# Designing a minibinder against ribosomal silencing factor RsfS

The target is RsfS from Actinomycetota, a factor that keeps the two ribosomal subunits from joining.

Target sequence: MNARGARALDAREHALLAAEAASDKKAVDLIAMNVADQLVVTDYFVIATGTSDRHVATIAEAVERRMRDAGVHCIGREGEREARWILLDFGDVVMHVFQPAEREFYRLDKLWNDAERLALPEEIASPETAGAGAGAPDGE

The site spans a loop (A36 to V40), a sheet face (including F45, E78, W85, L87, V94, H96 and F98) and a largely helical stretch (F105 to W112). The binder has 64 residues and meets this surface with its N-terminal loop and helices 1 and 3.

Starting binder: MRLSIRDFLILIKIAEAIRDGDEERAEELLREAPNPRDVLYYAGEMAEVQGSEELREFVRRRLR

The predicted pose of the binder on its target:
Amino acid sequence: MNARGARALDAREHALLAAEAASDKKAVDLIAMNVADQLVVTDYFVIATGTSDRHVATIAEAVERRMRDAGVHCIGREGEREARWILLDFGDVVMHVFQPAEREFYRLDKLWNDAERLALPEEIASPETAGAGAGAPDGE
Amino acid sequence: MRLSIRDFLILIKIAEAIRDGDEERAEELLREAPNPRDVLYYAGEMAEVQGSEELREFVRRRLR
């Protein structure tokens, strides 16, 4: 029933949705990169960092669920057993969730430094800042 | 000139194997790649980004 009032999401919108889902689970160092010049099928990498194997798994699960709810199905998965680096392939978007050591080793953002970055709203890109004090009251 | 996601994953695992000193594993991974020459070309780019002399040497020996 996605008829006349809604359009199917494009790859950019899928990337933003994945980033938002990761941000909701407090992922850090979120970026999105246009990789269409480097990869055949994929238009965007969305890259996030989780602070533990459990956090990485939680982020990945949330991303997959949010994408599925939008009608975008995961067609490939890697790394879930150890959760040091989980990859979810959604076709036009690939989600990467790293622990910090793996994020720093692979440096995907530097490997393809010329790839255009998709602008993420600051509250998405820095969820720990948004949750900790970037405008939220600190009073409990 | 563009990688498949499968070749990209192999590229990443090759870089890891070379970091660990396991050139034999890196060679095995390269042979299993759907497009091993594409993987090699991008491994050269990765070697420059990481500053990895070992990965650069691995690539150089096989791109002749």

All structures and binding effects here are computed, not measured. Mutations always refer to the binder.

## 1. R19→W

Judged against the starting design, R19→W confers diminished predicted binding. R19, in helix 1, rests against target F105. Tryptophan might seem a natural partner for that ring, but the variant cannot be placed reliably on the target, so its contacts offer no explanation. R19 stays.

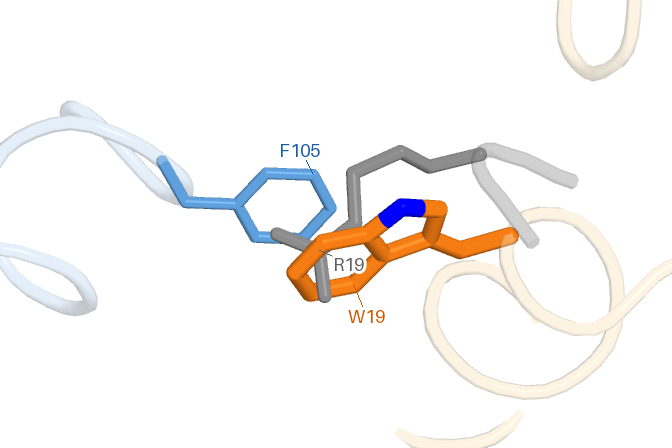
R19→W beside target F105, with the old side chain in gray, the new one in orange and target residues in blue. Here and below, any dashes link polar atoms that lie close in one sampled model; some don't hold up in repeat predictions, and the text doesn't count them.

## 2. R2→K/F8→V

If you make R2→K/F8→V, predicted binding goes up. Loop residue K2 keeps arginine's hydrogen bond to the target's A36 backbone and its contacts with D37 to V40. In helix 1, V8 retains target F45 and W112, gives up W85, H96 and L108, and adds L39.

Binder L3, I5 and I12 now reach target W112, L87 and L108 respectively, while binder V49 loses target L111. The smaller valine may let its neighbors settle closer, but neither mutation is tested alone. Both are carried forward.

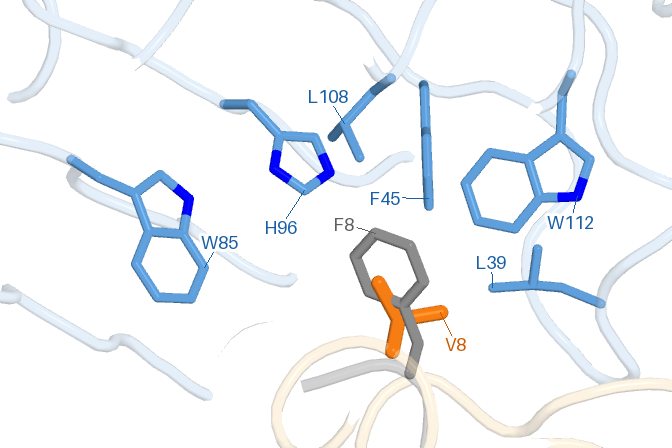
F8→V among target L39, F45, W85, H96, L108 and W112.

## 3. K2→R/L9→G/E16→R/M46→A

The K2→R/L9→G/E16→R/M46→A variant is predicted to be a far worse binder than the best design so far, and has no dependable docking position. Beforehand, L9 lies on target E78, W85 and L87, M46 meets target L111, and E16 grazes target F105 and Y106. Glycine and alanine remove nonpolar surface, and glycine can weaken a helix, but no single cause can be assigned. The set is dropped.

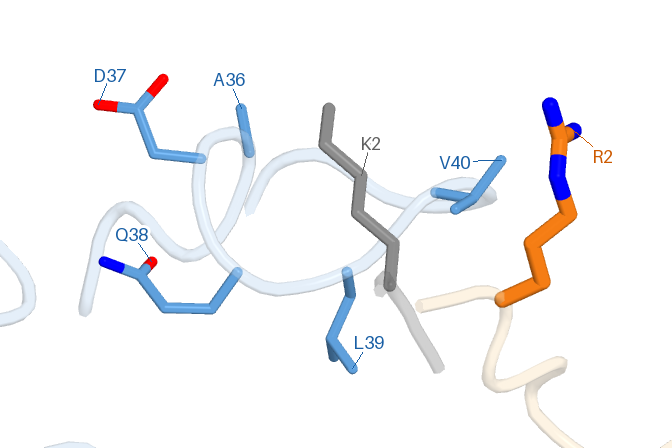
K2→R beside the target loop from A36 to V40.

## 4. I5→L

Judged against the best design so far, I5→L confers essentially no change in predicted binding. Both side chains reach from helix 1 to target F45, L87 and V94, and leucine also touches D89. This greasy patch appears to accept either shape. I5 is retained.

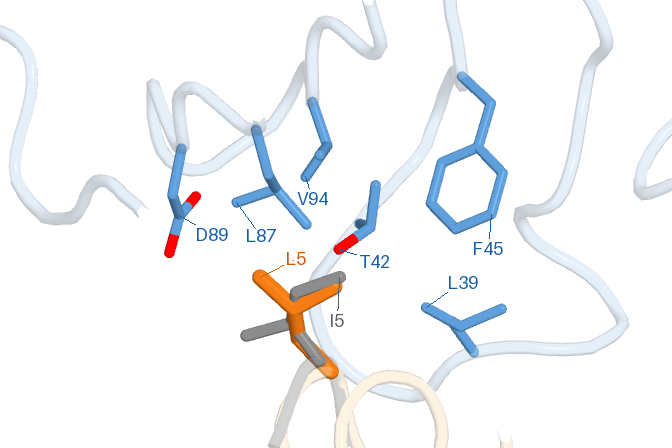
I5→L near target F45, L87, D89 and V94.

## 5. V8→I

If you make V8→I, predicted binding goes down. Isoleucine keeps target L39 and F45 but loses W112. Binder L3 and I5 pick up target L39 and V41, yet L3 loses its backbone hydrogen bonds to target Q38 and V40, and K2 leaves target D37. One extra carbon seems enough to disturb the pairing of the two loops. V8 remains.

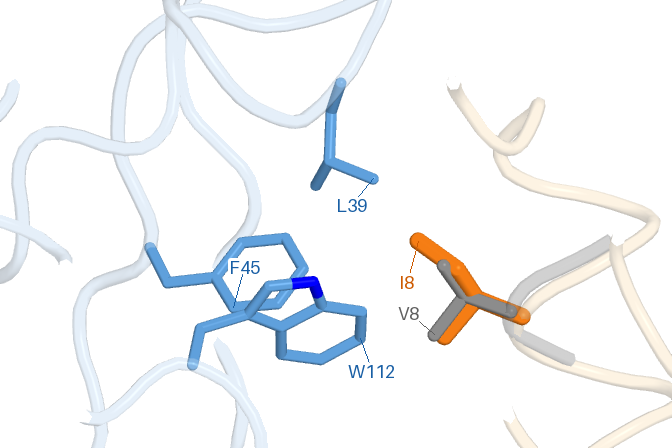
V8→I with target L39, F45 and W112.

## 6. I5→K

The I5→K variant looks, by prediction, like a worse binder than the best design so far. Lysine forms a salt bridge with target D89, hydrogen-bonds to the G91 backbone and touches T42 and V94. However, it abandons F45 and L87, and binder L9 also loses target L87. The polar gains apparently do not repay the lost hydrophobic packing, so I5 stays.

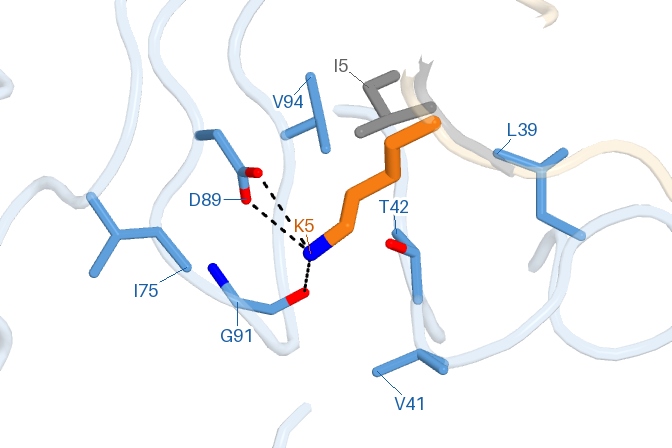
I5→K near target T42, D89, G91 and V94.

## 7. I5→F/L9→K/E16→D/Q50→M

Against the best design so far, I5→F/L9→K/E16→D/Q50→M confers greatly diminished predicted binding, with no trustworthy model of the complex. The set enlarges one hydrophobic contact, charges another and shortens a peripheral side chain. It also removes the Q50 amide from helix 3, where that residue hydrogen-bonds to the target's F105 backbone. Any of these could contribute, and none is kept.

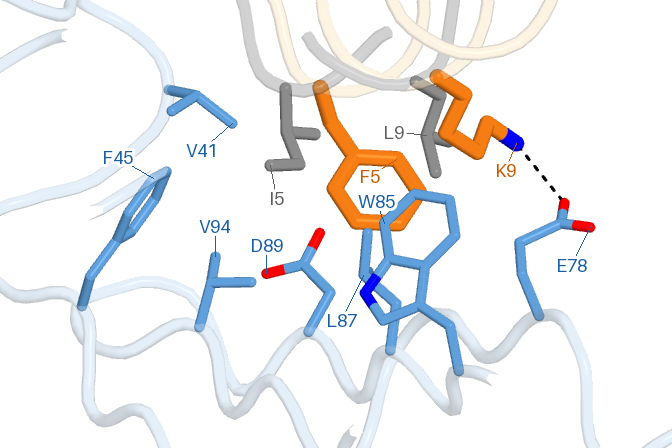
I5→F and L9→K near target F45, E78, W85, L87 and V94.

## 8. L9→Q/L11→I/R19→I/M46→L

If you make L9→Q/L11→I/R19→I/M46→L, predicted binding falls sharply. Glutamine puts a polar group where leucine meets target W85 and L87. The other mutations alter residues beside target F105 (R19) and L111 (M46 and, marginally, L11). The variant's placement is too uncertain to show which matters, and it is discarded.

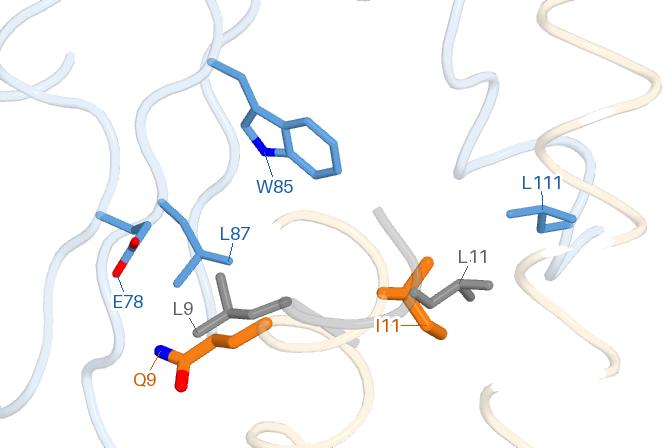
L9→Q and L11→I with target E78, W85, L87 and L111.

## 9. V49→I

The V49→I variant is predicted to be a better binder than the best design so far. In helix 3, valine touches target R107 and K110. Isoleucine keeps both and extends to L111, while binder K13 gains contact with target E78. The added carbon, unhelpful at position 8, probably finds room here against a nonpolar partner. I49 is carried forward.

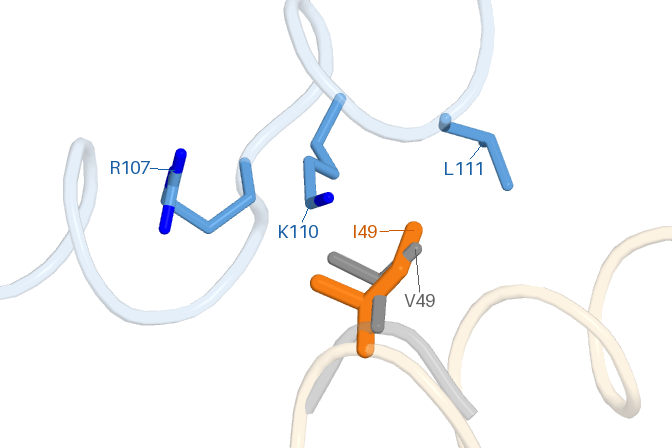
V49→I beside target R107, K110 and L111.

## 10. L3→T/V8→Y/E16→W/R19→L

Judged against the best design so far, L3→T/V8→Y/E16→W/R19→L confers much weaker predicted binding, and no clear bound arrangement emerges. Threonine shortens the side chain that meets target W112, tyrosine adds bulk beside target L39 and F45, and positions 16 and 19 become hydrophobic near target F105. Crowding at position 8 is plausible but not isolated. All are set aside.

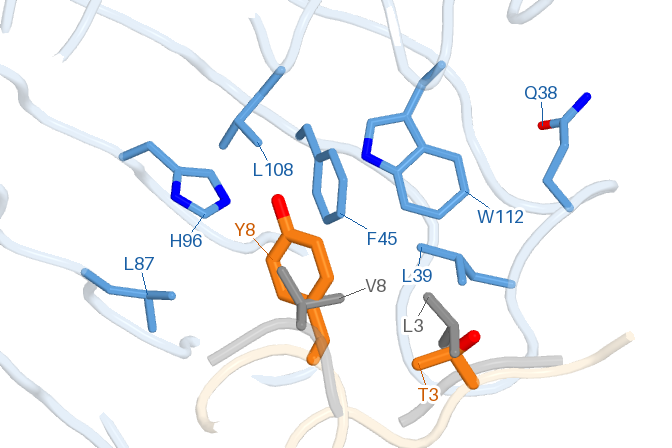
V8→Y and L3→T near target Q38, L39, F45 and W112.

## 11. K2→Q/E16→D/E45→D/M46→R

If you make K2→Q/E16→D/E45→D/M46→R, predicted binding drops steeply and the docking becomes uncertain. Glutamine removes the charge beside the target loop, and arginine introduces one where M46 now contacts target Y106 and L111. Binder E16 and E45 only brush the target, although aspartate suits helices less well than glutamate. These effects cannot be separated, and nothing is adopted.

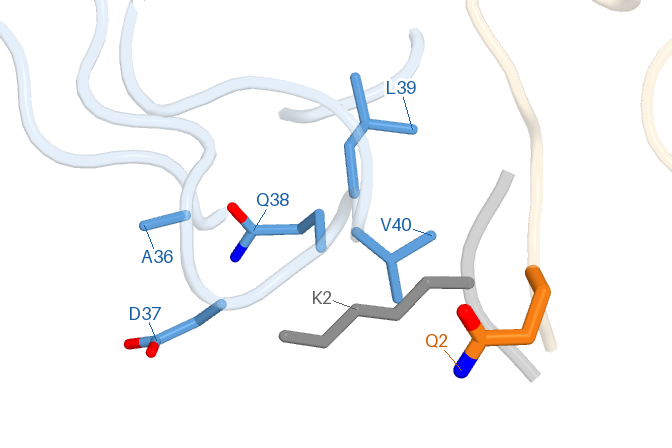
K2→Q alongside target A36, D37, Q38, L39 and V40.

## 12. L9→W

The L9→W variant looks, in the model, like a worse binder than the best design so far. Tryptophan keeps target E78 and W85 but not L87. Binder V8 also loses target L39, and binder K13 loses its packing and salt bridge with target E78. The large ring probably displaces its neighbors. L9 is retained.

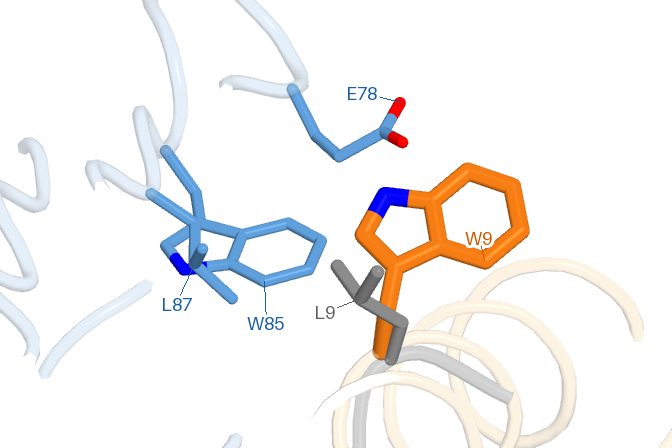
L9→W against target E78, W85 and L87.

## 13. K2→R/L3→W

Relative to the best design so far, K2→R/L3→W confers greatly diminished predicted binding, without a credible pose. L3 pairs its backbone with target Q38 and V40 and leans on W112. Since the starting design docks with arginine at position 2, the bulky tryptophan is the likelier cause, though it is not tested alone. Neither is kept.

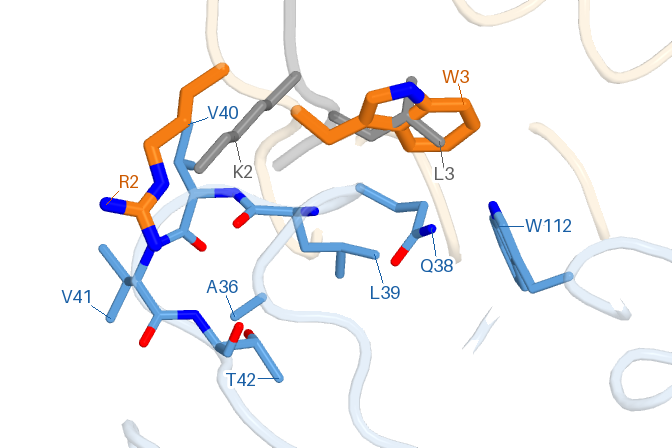
K2→R/L3→W laid onto the earlier design's pose, near target A36, Q38, V40 and W112.

## 14. L3→D/I5→M/L11→M/K13→R

If you make L3→D/I5→M/L11→M/K13→R, predicted binding goes far down. Aspartate replaces the nonpolar partner of target W112 with a charge. The other swaps are chemically milder, altering I5 on the sheet, L11 at the margin and K13 at its salt bridge with target E78. With no reliable complex to inspect, the cause stays open, and the set is dropped.

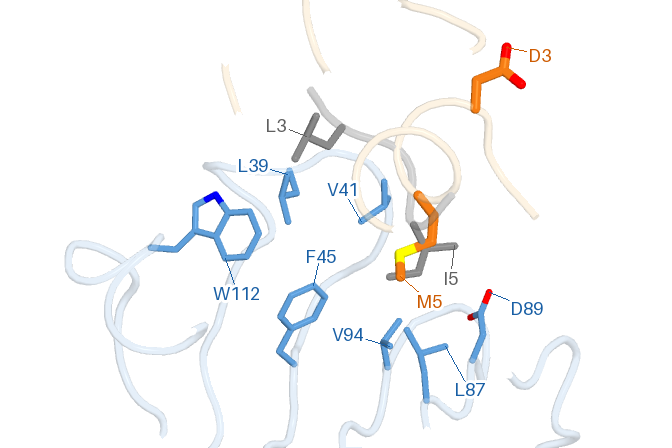
I5→M and L3→D near target L39, F45, L87, V94 and W112.

## 15. Q50→L

The Q50→L variant is predicted to be a far worse binder than the best design so far. Leucine still touches target F105, but its side chain cannot hydrogen-bond to that residue's backbone. Binder K13 and A15 also lose packing with target E78 and Y106. This single mutation suggests that the glutamine's hydrogen bond helps position the binder. Q50 stays.

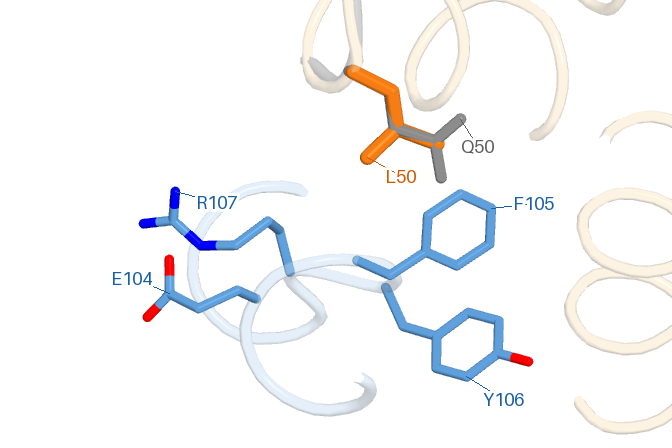
Q50→L beside target E104, F105, Y106 and R107.

## 16. I12→M

Judged against the best design so far, I12→M confers improved predicted binding. From helix 1, methionine keeps isoleucine's contacts with target W85, Y106 and L108 and also reaches F98. Its longer, flexible chain probably fills this aromatic pocket better, outweighing the lost packing of binder K13 on target E78 and binder A15 on target Y106. M12 is carried forward.

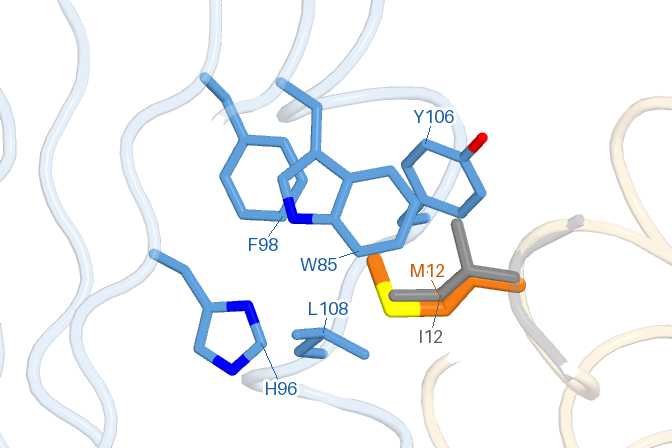
I12→M among target W85, F98, Y106 and L108.

## 17. M12→R/Y42→L

If you make M12→R/Y42→L, predicted binding goes down sharply. Arginine touches target W85 and Y106 and hydrogen-bonds to the W85 backbone, but loses F98 and L108. In helix 3, L42 keeps tyrosine's partners, target L111 and W112.

Binder E16 gains a hydrogen bond to target Y106, while binder L3, I5 and V8 lose target W112, F45 and L39 respectively. A charge in the aromatic pocket is a likely problem, though Y42→L may contribute. Both are discarded.

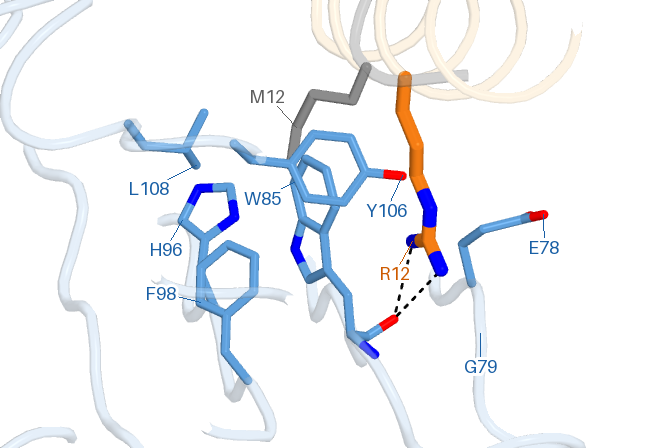
M12→R near target W85, F98, Y106 and L108.

## 18. S4→T/L9→V/R19→Q/D38→N

The S4→T/L9→V/R19→Q/D38→N variant looks, by prediction, like a better binder than the best design so far. Loop residue T4, like serine, only skims target V40. V9 keeps target E78 but loses W85 and L87, and Q19 preserves the contact with target F105. Binder position 38, in helix 3, makes no consistent contact before or after. The contacts do not explain the gain, and all four mutations are kept as a group.

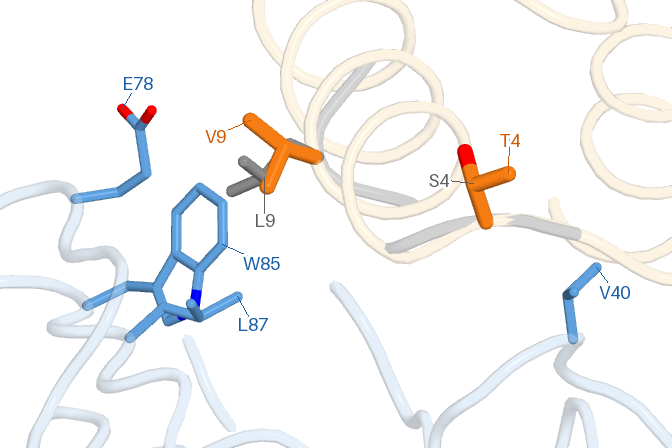
L9→V and S4→T with target V40, E78, W85 and L87.

## The final design

Candidate 18 is the best overall, with a confidently modelled interface and far better predicted binding than the start. It carries R2→K/S4→T/F8→V/L9→V/I12→M/R19→Q/D38→N/V49→I.

Final binder: MKLTIRDVVILMKIAEAIQDGDEERAEELLREAPNPRNVLYYAGEMAEIQGSEELREFVRRRLR

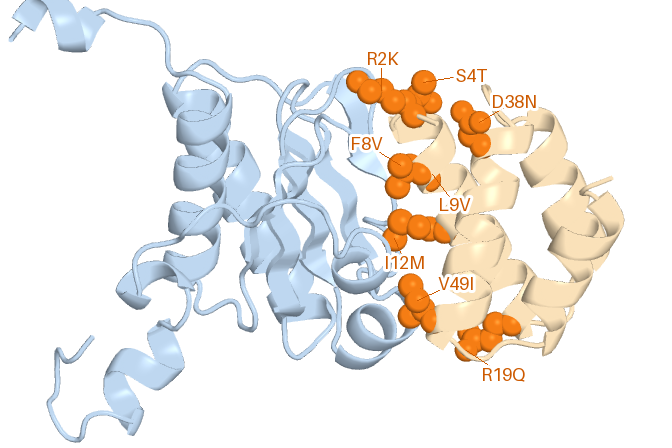
The final complex, with the target in pale blue, the binder in pale orange and side chains that differ from the start as orange spheres.

## What this target wants from a binder

The predictions favor a hydrophobic center with carefully sized side chains. Binder position 5 takes isoleucine or leucine against target F45, L87 and V94. Position 8 prefers valine to isoleucine beside target L39, F45 and W112. Extra reach helps with methionine at 12, toward target F98, and isoleucine at 49, toward target L111. Binder Y42 and M46 also cover L111, though neither is varied alone.

Around this center, the models favor keeping hydrogen bonds to the target's backbone, from binder K2 and L3 to the A36 to V40 loop and from binder Q50 to F105. Binder K13 supplies a salt bridge to target E78.

The predictions argue against tryptophan at 9 or 19, leucine in place of glutamine at 50, and lysine at 5, even with its salt bridge. More tentatively, because they appear only in combinations, they also disfavor a charge at 12 and bulky or charged residues at 3.